User: The target is a LAGLIDADG family homing endonuclease from Nocardiaceae.

Target sequence: MELDLMYVAGFFDGEGSVGIYKGGQLGRTLRVQITQADSVRTREILKYCQTLWRGSISSLNKQKRRKALIWQTGGSGALEFLDDVCSRVVLKTEQVDLAIAWQKSRPVRVRDVGGRWQSWDADQQQLDEDVAALLSVMKTKDVLADSVLRETLTSLHFRIRALSSLV

Starting nanobody, numbered sequentially: QVQLVETGGGLVQPGGSLKLSCAASGSSISNMFMGWYRQAPGKQRELVATMITETLIASEDSVKGRFTISRDNAKNTVYLQMNSLKPEDTAVYYCNAFDIYGDGEEYWGQGTQVTVSS

Predicted structure:
């Protein structure tokens, strides 16, 4: 359904979010979500997203506010979604680009002698926390309007490339 | 609710130093985006230095190497060490806190005056 990607990107620009969240023993994982007031059209759009990029649809707060639906996907589904829409988003371009860069640069996971995933080193763990923090800031602050905030974004892209080149 | 109180401003000669403090109450700043803004007369408020995390720190080009932002989570306080002060650093300095894990709430201090003149 290539014809719907432009609409999906616009919808994500308006109602979507991207972040990296702690999830179990593997550290932070990429997550994408779209939240919208419940309606027949909302259900159709979110079901379409779920069909293409997997994930789950859930309900929010039914009592004192309008009902809303959330579609969310993580890991490979989130990366596939962002890769599919990245050339079409406008408002969230910097967030999407940072999230994609971060996810694609993750070191190959290696199991230890006991069959458990090897822990990330301290530099990678700190990079993960800093990317998560800036993604959260960008939900409410315009990183392009402020040269100091632009520097933090540029710095993270540099650190991502620097750590991936050491592999 | 978070309250921010700046102290440490004053009159200083060019080349001098000041250390600004921003004491927070009402909530911990340990997970907050902390920043120092300044507003010179007739100008818009501008971000001078920020600490998004302990390792994600940035500052305006004009203050790089002269100003250092830091925090003490035990005292719930953020600092701005200002060295090699210049007349163009004259402004009201404001502490800003932004809760990056809550509802995006933003808090401002009342400001402290820094005047650099001979």
């Amino acid at each position: 359904m290539e014809l719907d990607l432009m609409y999906v990107a616009g919808f994500f620009d308006g109602e979507g979010s991207v972040g990296i969240y702690k999830g179990g023993q593997l550290g932070r994982t990429l997550r994408v979500q779209i939240t919208q007031a419940d309606s027949v059209r909302t259900r159709e759009i979110l079901k379409y997203c779920q069909t293409l990029w997997r994930g789950s649809i859930s309900s929010l707060n039914k009592q004192k506010r309008r009902k809303a639906l959330i579609w969310q996907t993580g890991g490979s589904g989130a990366l596939e979604f962002l890769d599919d829409v990245c050339s079409r988003v406008v408002l969230k371009t910097e967030q999407v680009d940072l999230a994609i860069a971060w996810q694609k640069s993750r070191p190959v996971r290696v199991r230890d002698v006991g069959g458990r995933w090897q822990s990330w080193d301290a530099d990678q763990q700190q990079l993960d926390e800093d990317v998560a923090a800036l993604l959260s800031v960008m939900k409410t602050k315009d990183v392009l309007a402020d040269s100091v905030l632009r520097e933090t974004l540029t710095s993270l892209h540099f650190r991502i490339r620097a750590l991936s080149s050491l592999v | 609710q978070v309250q921010l109180v700046e102290t440490g401003g004053g009159l200083v000669q060019p080349g001098g130093s000041l250390k600004l403090s921003c004491a927070a109450s009402g909530s911990s700043i340990s997970n907050m985006f902390m920043g120092w803004y300044r507003q010179a007369p007739g100008k818009q408020r501008e971000l001078v230095a920020t600490m998004i995390t302990e390792t994600l720190i940035a500052s305006e080009d004009s203050v790089k190497g002269r100003f250092t932002i830091s925090r003490d989570n035990a005292k719930n306080t953020v600092y701005l060490q200002m060295n090699s002060l210049k007349p163009e650093d004259t402004a009201v300095y404001y502490c800003n806190a932004f809760d990056i894990y809550g509802d995006g709430e933003e808090y401002w201090g009342q400001g402290t005056q820094v005047t650099v003149s001979s």

All structures and outcomes here come from predictions, not measurements.

What does L56V do? The binder's Leu56, in CDR2, rests against target Asp130, Thr152 and Leu156.

Expert: It is predicted to weaken binding greatly, leaving no reliable pose. Valine is shorter and branches nearer the backbone, so it probably cannot span these helical residues.

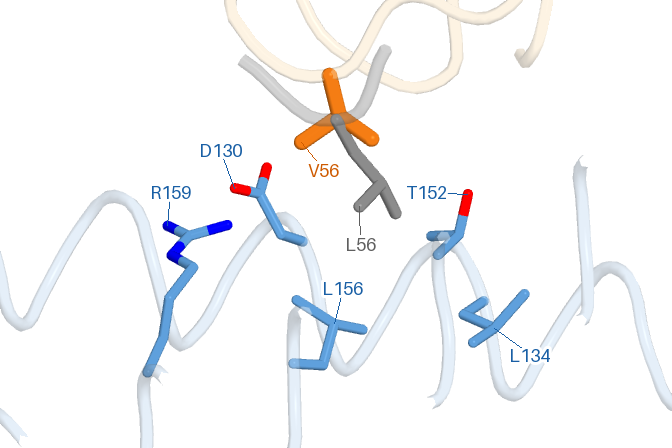
L56V near target Asp130, Thr152 and Leu156, with the old side chain gray, the new one orange and target residues blue. The close-ups each come from a single predicted structure, whose polar contacts are dashed; the text follows the consensus of the predictions, so the two can differ.

User: What about S30I/T55S/G104R? Of these binder residues, only Thr55 has steady contacts, hydrogen bonding to target Gln126 and Asp130.

Expert: Predicted binding weakens sharply, and the mutant cannot be placed with confidence. Serine keeps the hydroxyl but lacks a methyl that may help packing against Gln126, though the other substitutions could also be responsible.

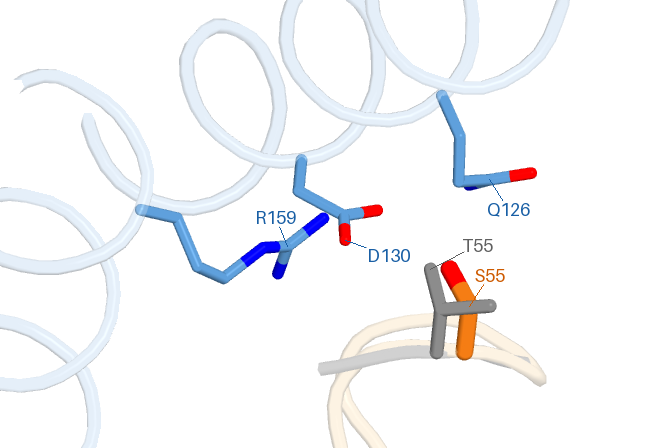
T55S laid onto the earlier pose, near target Gln126 and Asp130.

User: And L56E/F98N/E106D? Besides Leu56, this changes CDR3's Phe98, which touches target Thr140 and Lys141, and Glu106, which forms a salt bridge with that lysine.

Expert: This is predicted to weaken binding severely, with no dependable pose. Two hydrophobic side chains become polar, and the new Glu56 may repel target Asp130, but the effects cannot be separated.

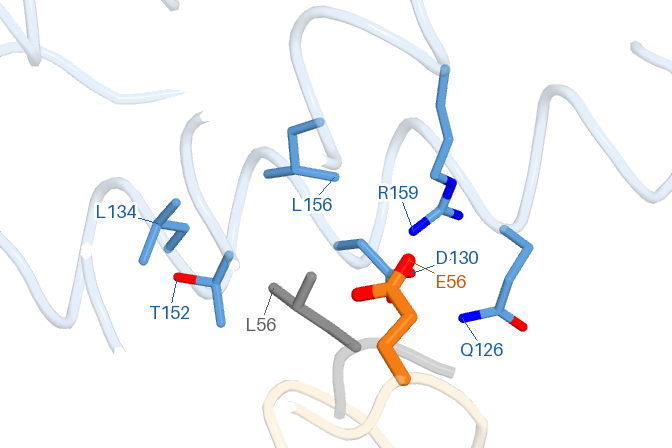
L56E laid onto the earlier pose, near target Asp130, Thr152 and Leu156.

User: How does T50I/T55N/S59Y fare? In CDR2, Thr55 bonds to target Gln126 and Asp130, while Thr50 and Ser59 only graze the area around target Val148.

Expert: It is predicted to weaken binding. The nanobody adopts another pose, with Ile50 against target Phe158 and Arg161, Tyr59 brushing Phe158, and Asn55 lacking a steady partner. Losing threonine's hydrogen bonds may contribute to the shift.

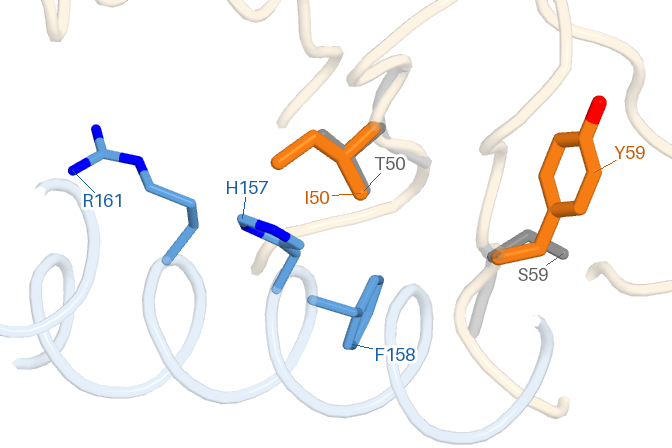
T50I and S59Y near target Phe158 and Arg161, with the old binder laid onto the new pose.

User: What happens with F33N/T53R? Phe33 in CDR1 contacts target Val137, Lys141 and Leu149, and Thr53 in CDR2 hydrogen bonds to target Asp130.

Expert: Binding is expected to weaken greatly, and no convincing pose emerges. Asparagine probably cannot cover the ring's hydrophobic patch, and arginine may be too long for threonine's place, despite the nearby acid.

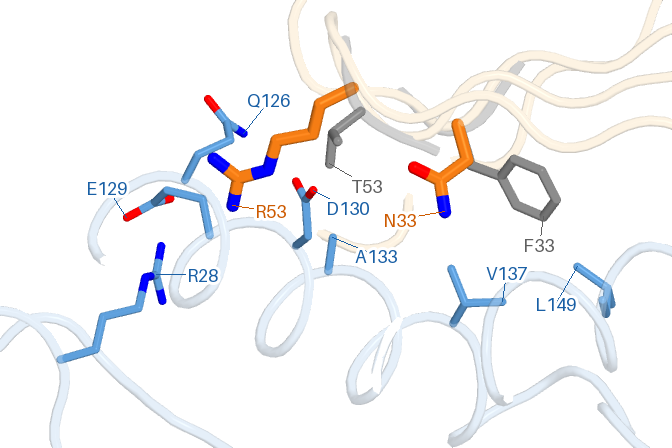
F33N/T53R laid onto the earlier pose, near target Asp130, Val137 and Leu149.

User: And F33Q/T53S, at the same two positions?

Expert: This too is predicted to weaken binding greatly. The pose changes, with binder Gln33 just reaching target His157 and Arg161, and Ser53 making no lasting contact. Both mutants suggest that the ring matters, although both also remove Thr53.

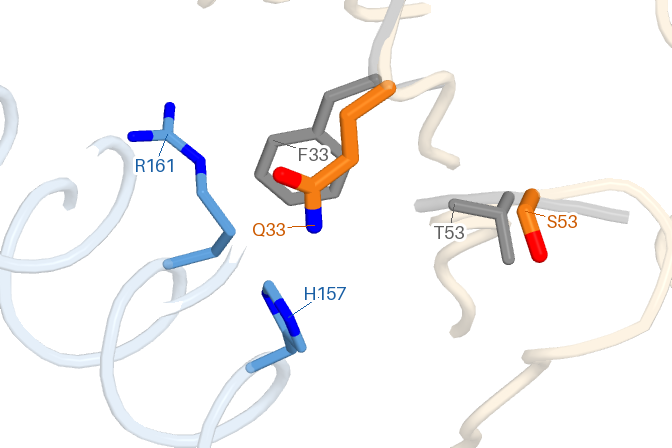
F33Q/T53S with target His157 and Arg161, the old binder laid onto the new pose.

User: What does E106Q do alone? Binder Glu106 pairs with target Lys141.

Expert: Modelled binding weakens sharply, with no trustworthy pose. Glutamine is similar in size but neutral, which points to the negative charge as the important feature.

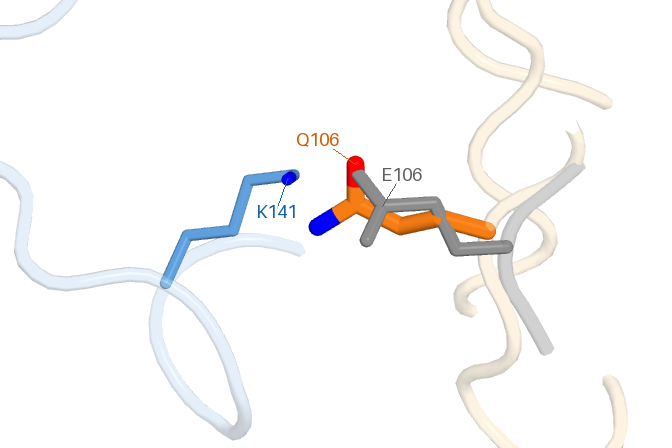
E106Q laid onto the earlier pose, beside target Lys141.

User: How about I52P? Ile52 in CDR2 sits against target Ala133 and Thr152.

Expert: It is predicted to weaken binding severely, and the nanobody's placement becomes uncertain. Proline probably loses hydrophobic contact and may distort the loop.

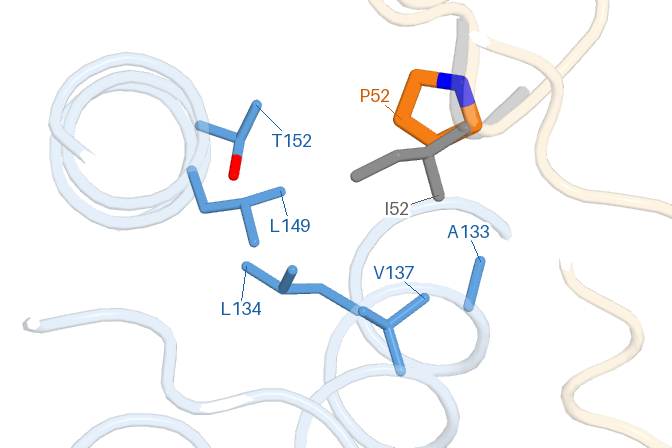
I52P laid onto the earlier pose, near target Ala133, Val137 and Thr152.

User: What about F33Y/I100N? Binder Phe33 lies on target Val137, Lys141 and Leu149, and CDR3's Ile100 on target Ala133.

Expert: The pair is predicted to strengthen binding and replaces the starting nanobody as the best design so far. Tyr33 rests on Val137, while Asn100 skims target Ser136 and Val137. Tyrosine preserves an aromatic ring, but these contacts do not explain the gain or show which substitution supplies it.

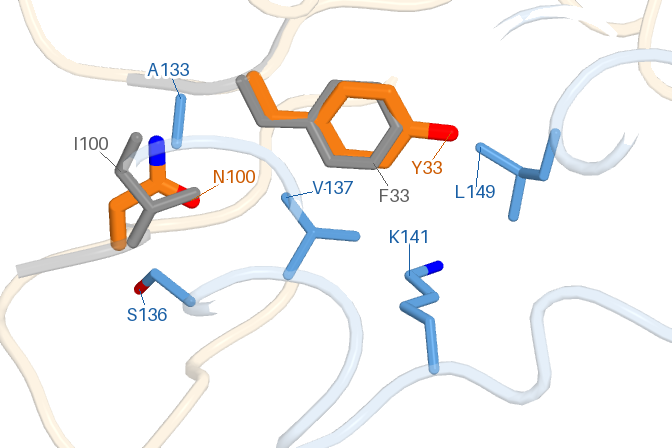
F33Y/I100N near target Ala133, Ser136, Val137 and Lys141.

User: On that design, what does I52L/L56P/F98V do? Binder Ile52 touches target Ala133, Val137 and Thr152, while Leu56 and Phe98 have their original partners.

Expert: Predicted binding weakens greatly, without a reliable pose. Three hydrophobic contacts change shape at once, and proline may also strain CDR2, so the cause is unresolved.

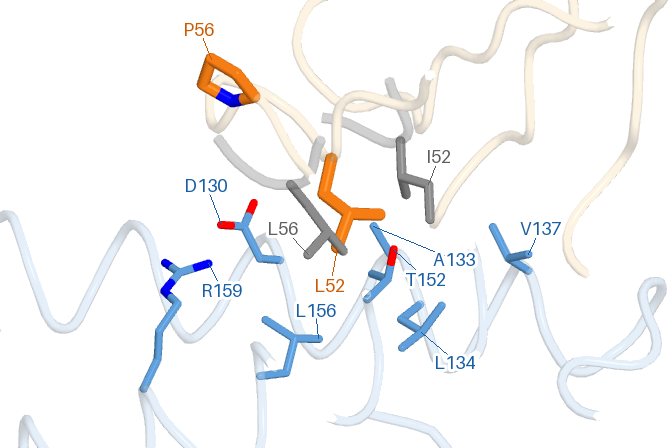
I52L and L56P near target Asp130, Ala133, Thr152 and Leu156.

User: And F98L, replacing the binder ring that lies against target Thr140 and Lys141?

Expert: This substitution is predicted to strengthen binding, so it is carried forward with F33Y/I100N. Leu98 keeps both contacts and adds target Val137, while binder Tyr37 and Asn96 gain hydrogen bonds to Lys141. The smaller side chain may let its neighbors settle differently in this design.

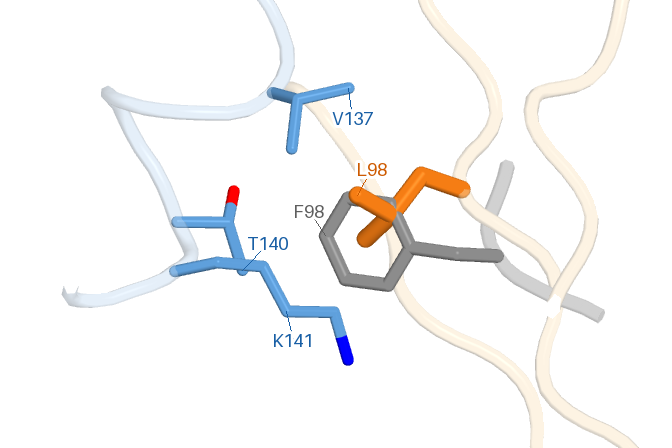
F98L beside target Val137, Thr140 and Lys141.

User: What comes of M32W/L98F/N100I? Met32 in CDR1 has no steady contact, Leu98 sits as described, and binder Asn100 now hydrogen bonds to target Ser136.

Expert: Binding is predicted to strengthen, making this the best design so far. The restored Phe98 keeps leucine's three partners, and Ile100 covers target Ala133 and Val137. Binder Tyr101 gains a hydrogen bond to the Ala133 backbone and contact with Ser136, and binder Glu106 reaches target Thr140.

Trp32 has no steady target contact, so any contribution is probably indirect, perhaps through loop shape. Leucine's earlier advantage may depend on its surroundings, or be outweighed here by the other substitutions.

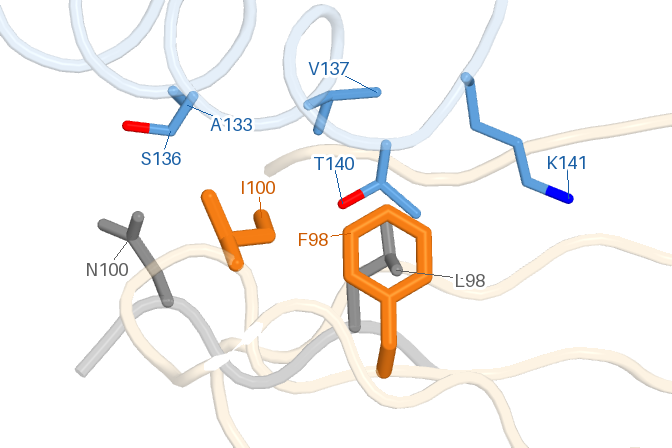
L98F and N100I near target Ala133, Val137, Thr140 and Lys141.

User: From there, what about I52Y/Y101V? Binder Ile52 touches target Ala133 and Thr152, and Tyr101 has those new contacts.

Expert: It is predicted to weaken binding sharply, with no settled pose. Tyrosine may crowd position 52, and valine at 101 has neither a ring nor a side chain able to hydrogen bond.

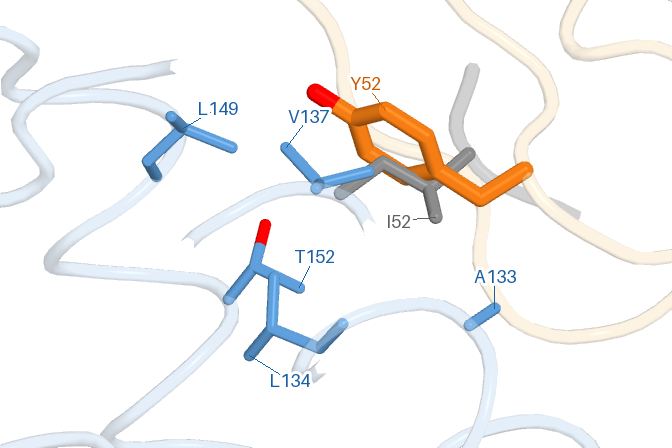
I52Y near target Ala133, Val137, Leu149 and Thr152.

User: How does A58M/N96K fare? Ala58 in CDR2 meets target Val148 and Glu151, and Asn96 in CDR3 bonds to target Lys141.

Expert: Expected binding weakens greatly. Met58 adds target Thr152, but Lys96 finds no steady partner. Target Lys141 loses binder Tyr33 and Tyr37 while gaining contacts with Glu106 and the Gly104 backbone, and Tyr33 also leaves target Val137. A second positive charge may disrupt the arrangement around Lys141, though methionine's bulk could contribute.

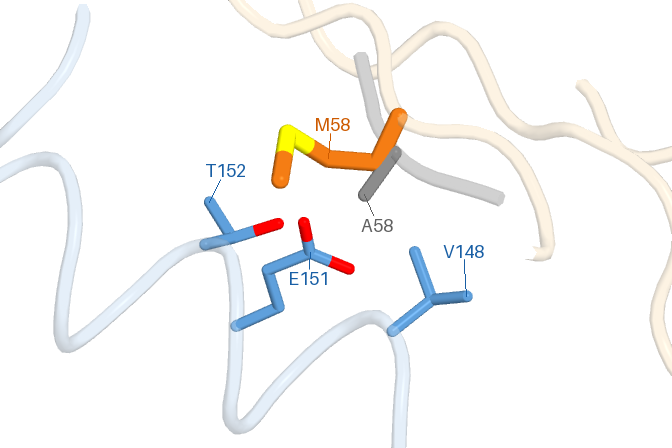
A58M beside target Val148, Glu151 and Thr152.

User: And A58S/F98G? It changes the same alanine, plus the binder ring covering target Val137, Thr140 and Lys141.

Expert: This mutant is predicted to weaken binding. Ser58 hydrogen bonds to target Thr152, and the binder's Ile100 backbone to target Ser136. However, Gly98 has no steady contact, binder Ile52 leaves Thr152, and Glu106 leaves Thr140. The lost packing probably outweighs the new bonds.

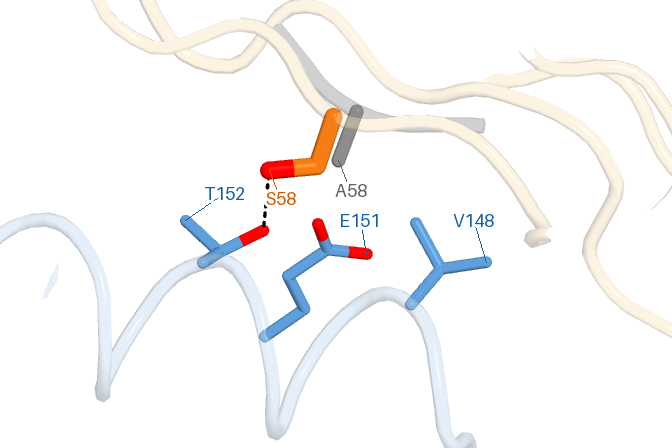
A58S beside target Val148, Glu151 and Thr152.

User: What does I100A do? Binder Ile100 rests on target Ala133 and Val137.

Expert: It is predicted to weaken binding greatly. Ala100 touches target Ser136 and Val137, but binder Tyr37 and Asn96 lose their bonds to target Lys141, and framework Leu47 leaves target Leu149. Isoleucine and asparagine are both larger than alanine, so bulk here may help position the wider interface.

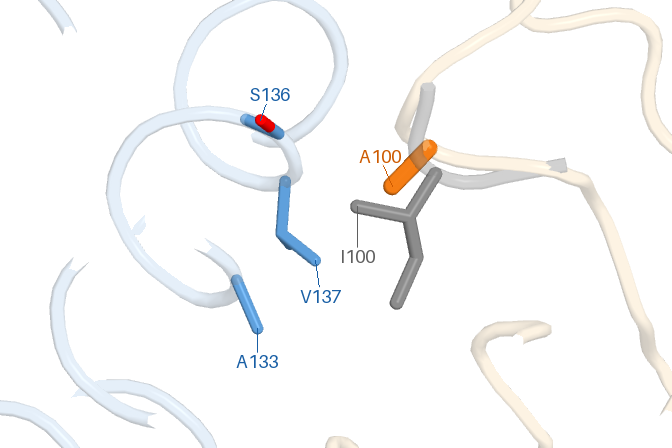
I100A near target Ala133, Ser136 and Val137.

User: What about I100R/Y101R? Together, these binder residues cover target Ala133, Ser136 and Val137.

Expert: Predicted binding weakens severely. Arg100 retains isoleucine's partners, but Arg101 makes no lasting contact, and binder Ala58 loses target Val148. Losing tyrosine's packing and hydrogen bond is a plausible cause, as is repulsion between adjacent arginines.

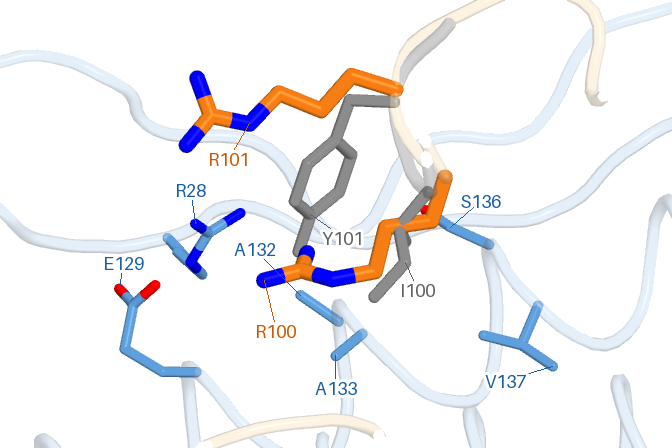
I100R/Y101R near target Arg28, Ala133, Ser136 and Val137.

User: Which design is best overall, and what does this target want from a binder?

Expert: The best design is: QVQLVETGGGLVQPGGSLKLSCAASGSSISNWYMGWYRQAPGKQRELVATMITETLIASEDSVKGRFTISRDNAKNTVYLQMNSLKPEDTAVYYCNAFDIYGDGEEYWGQGTQVTVSS

It differs from the start only by M32W/F33Y, since positions 98 and 100 revert. Together these substitutions are predicted to strengthen binding greatly, though neither is tested alone.

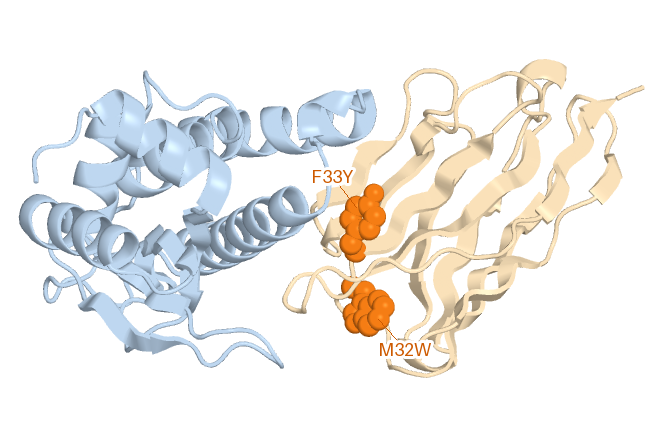
The final complex, with the target pale blue, the binder pale orange and the M32W/F33Y side chains as orange spheres.

The predictions favor closely fitted hydrophobic side chains against the target's helices: binder Ile52 and Leu56 around target Thr152, Leu47 on target Val148 and Leu149, and Tyr33, Ile100 and phenylalanine or leucine at 98 around target Val137. Binder Trp32 accompanies them without steady contact.

They also favor specific polar partners. Binder Thr53 and Thr55 bond to target Asp130, with Thr55 also reaching Gln126, and binder Tyr101 bonds to the target's Ala133 backbone. Target Lys141 takes hydrogen bonds from binder Tyr37 and Asn96 and a salt bridge from Glu106.

The clearest binder changes to avoid are valine at 56, proline at 52, alanine at 100 and loss of the charge at 106. Less certainly, because the substitutions come in combinations, the predictions disfavor removing the rings at 33 or 101, replacing the threonines at 53 or 55, and placing glycine at 98 or lysine at 96.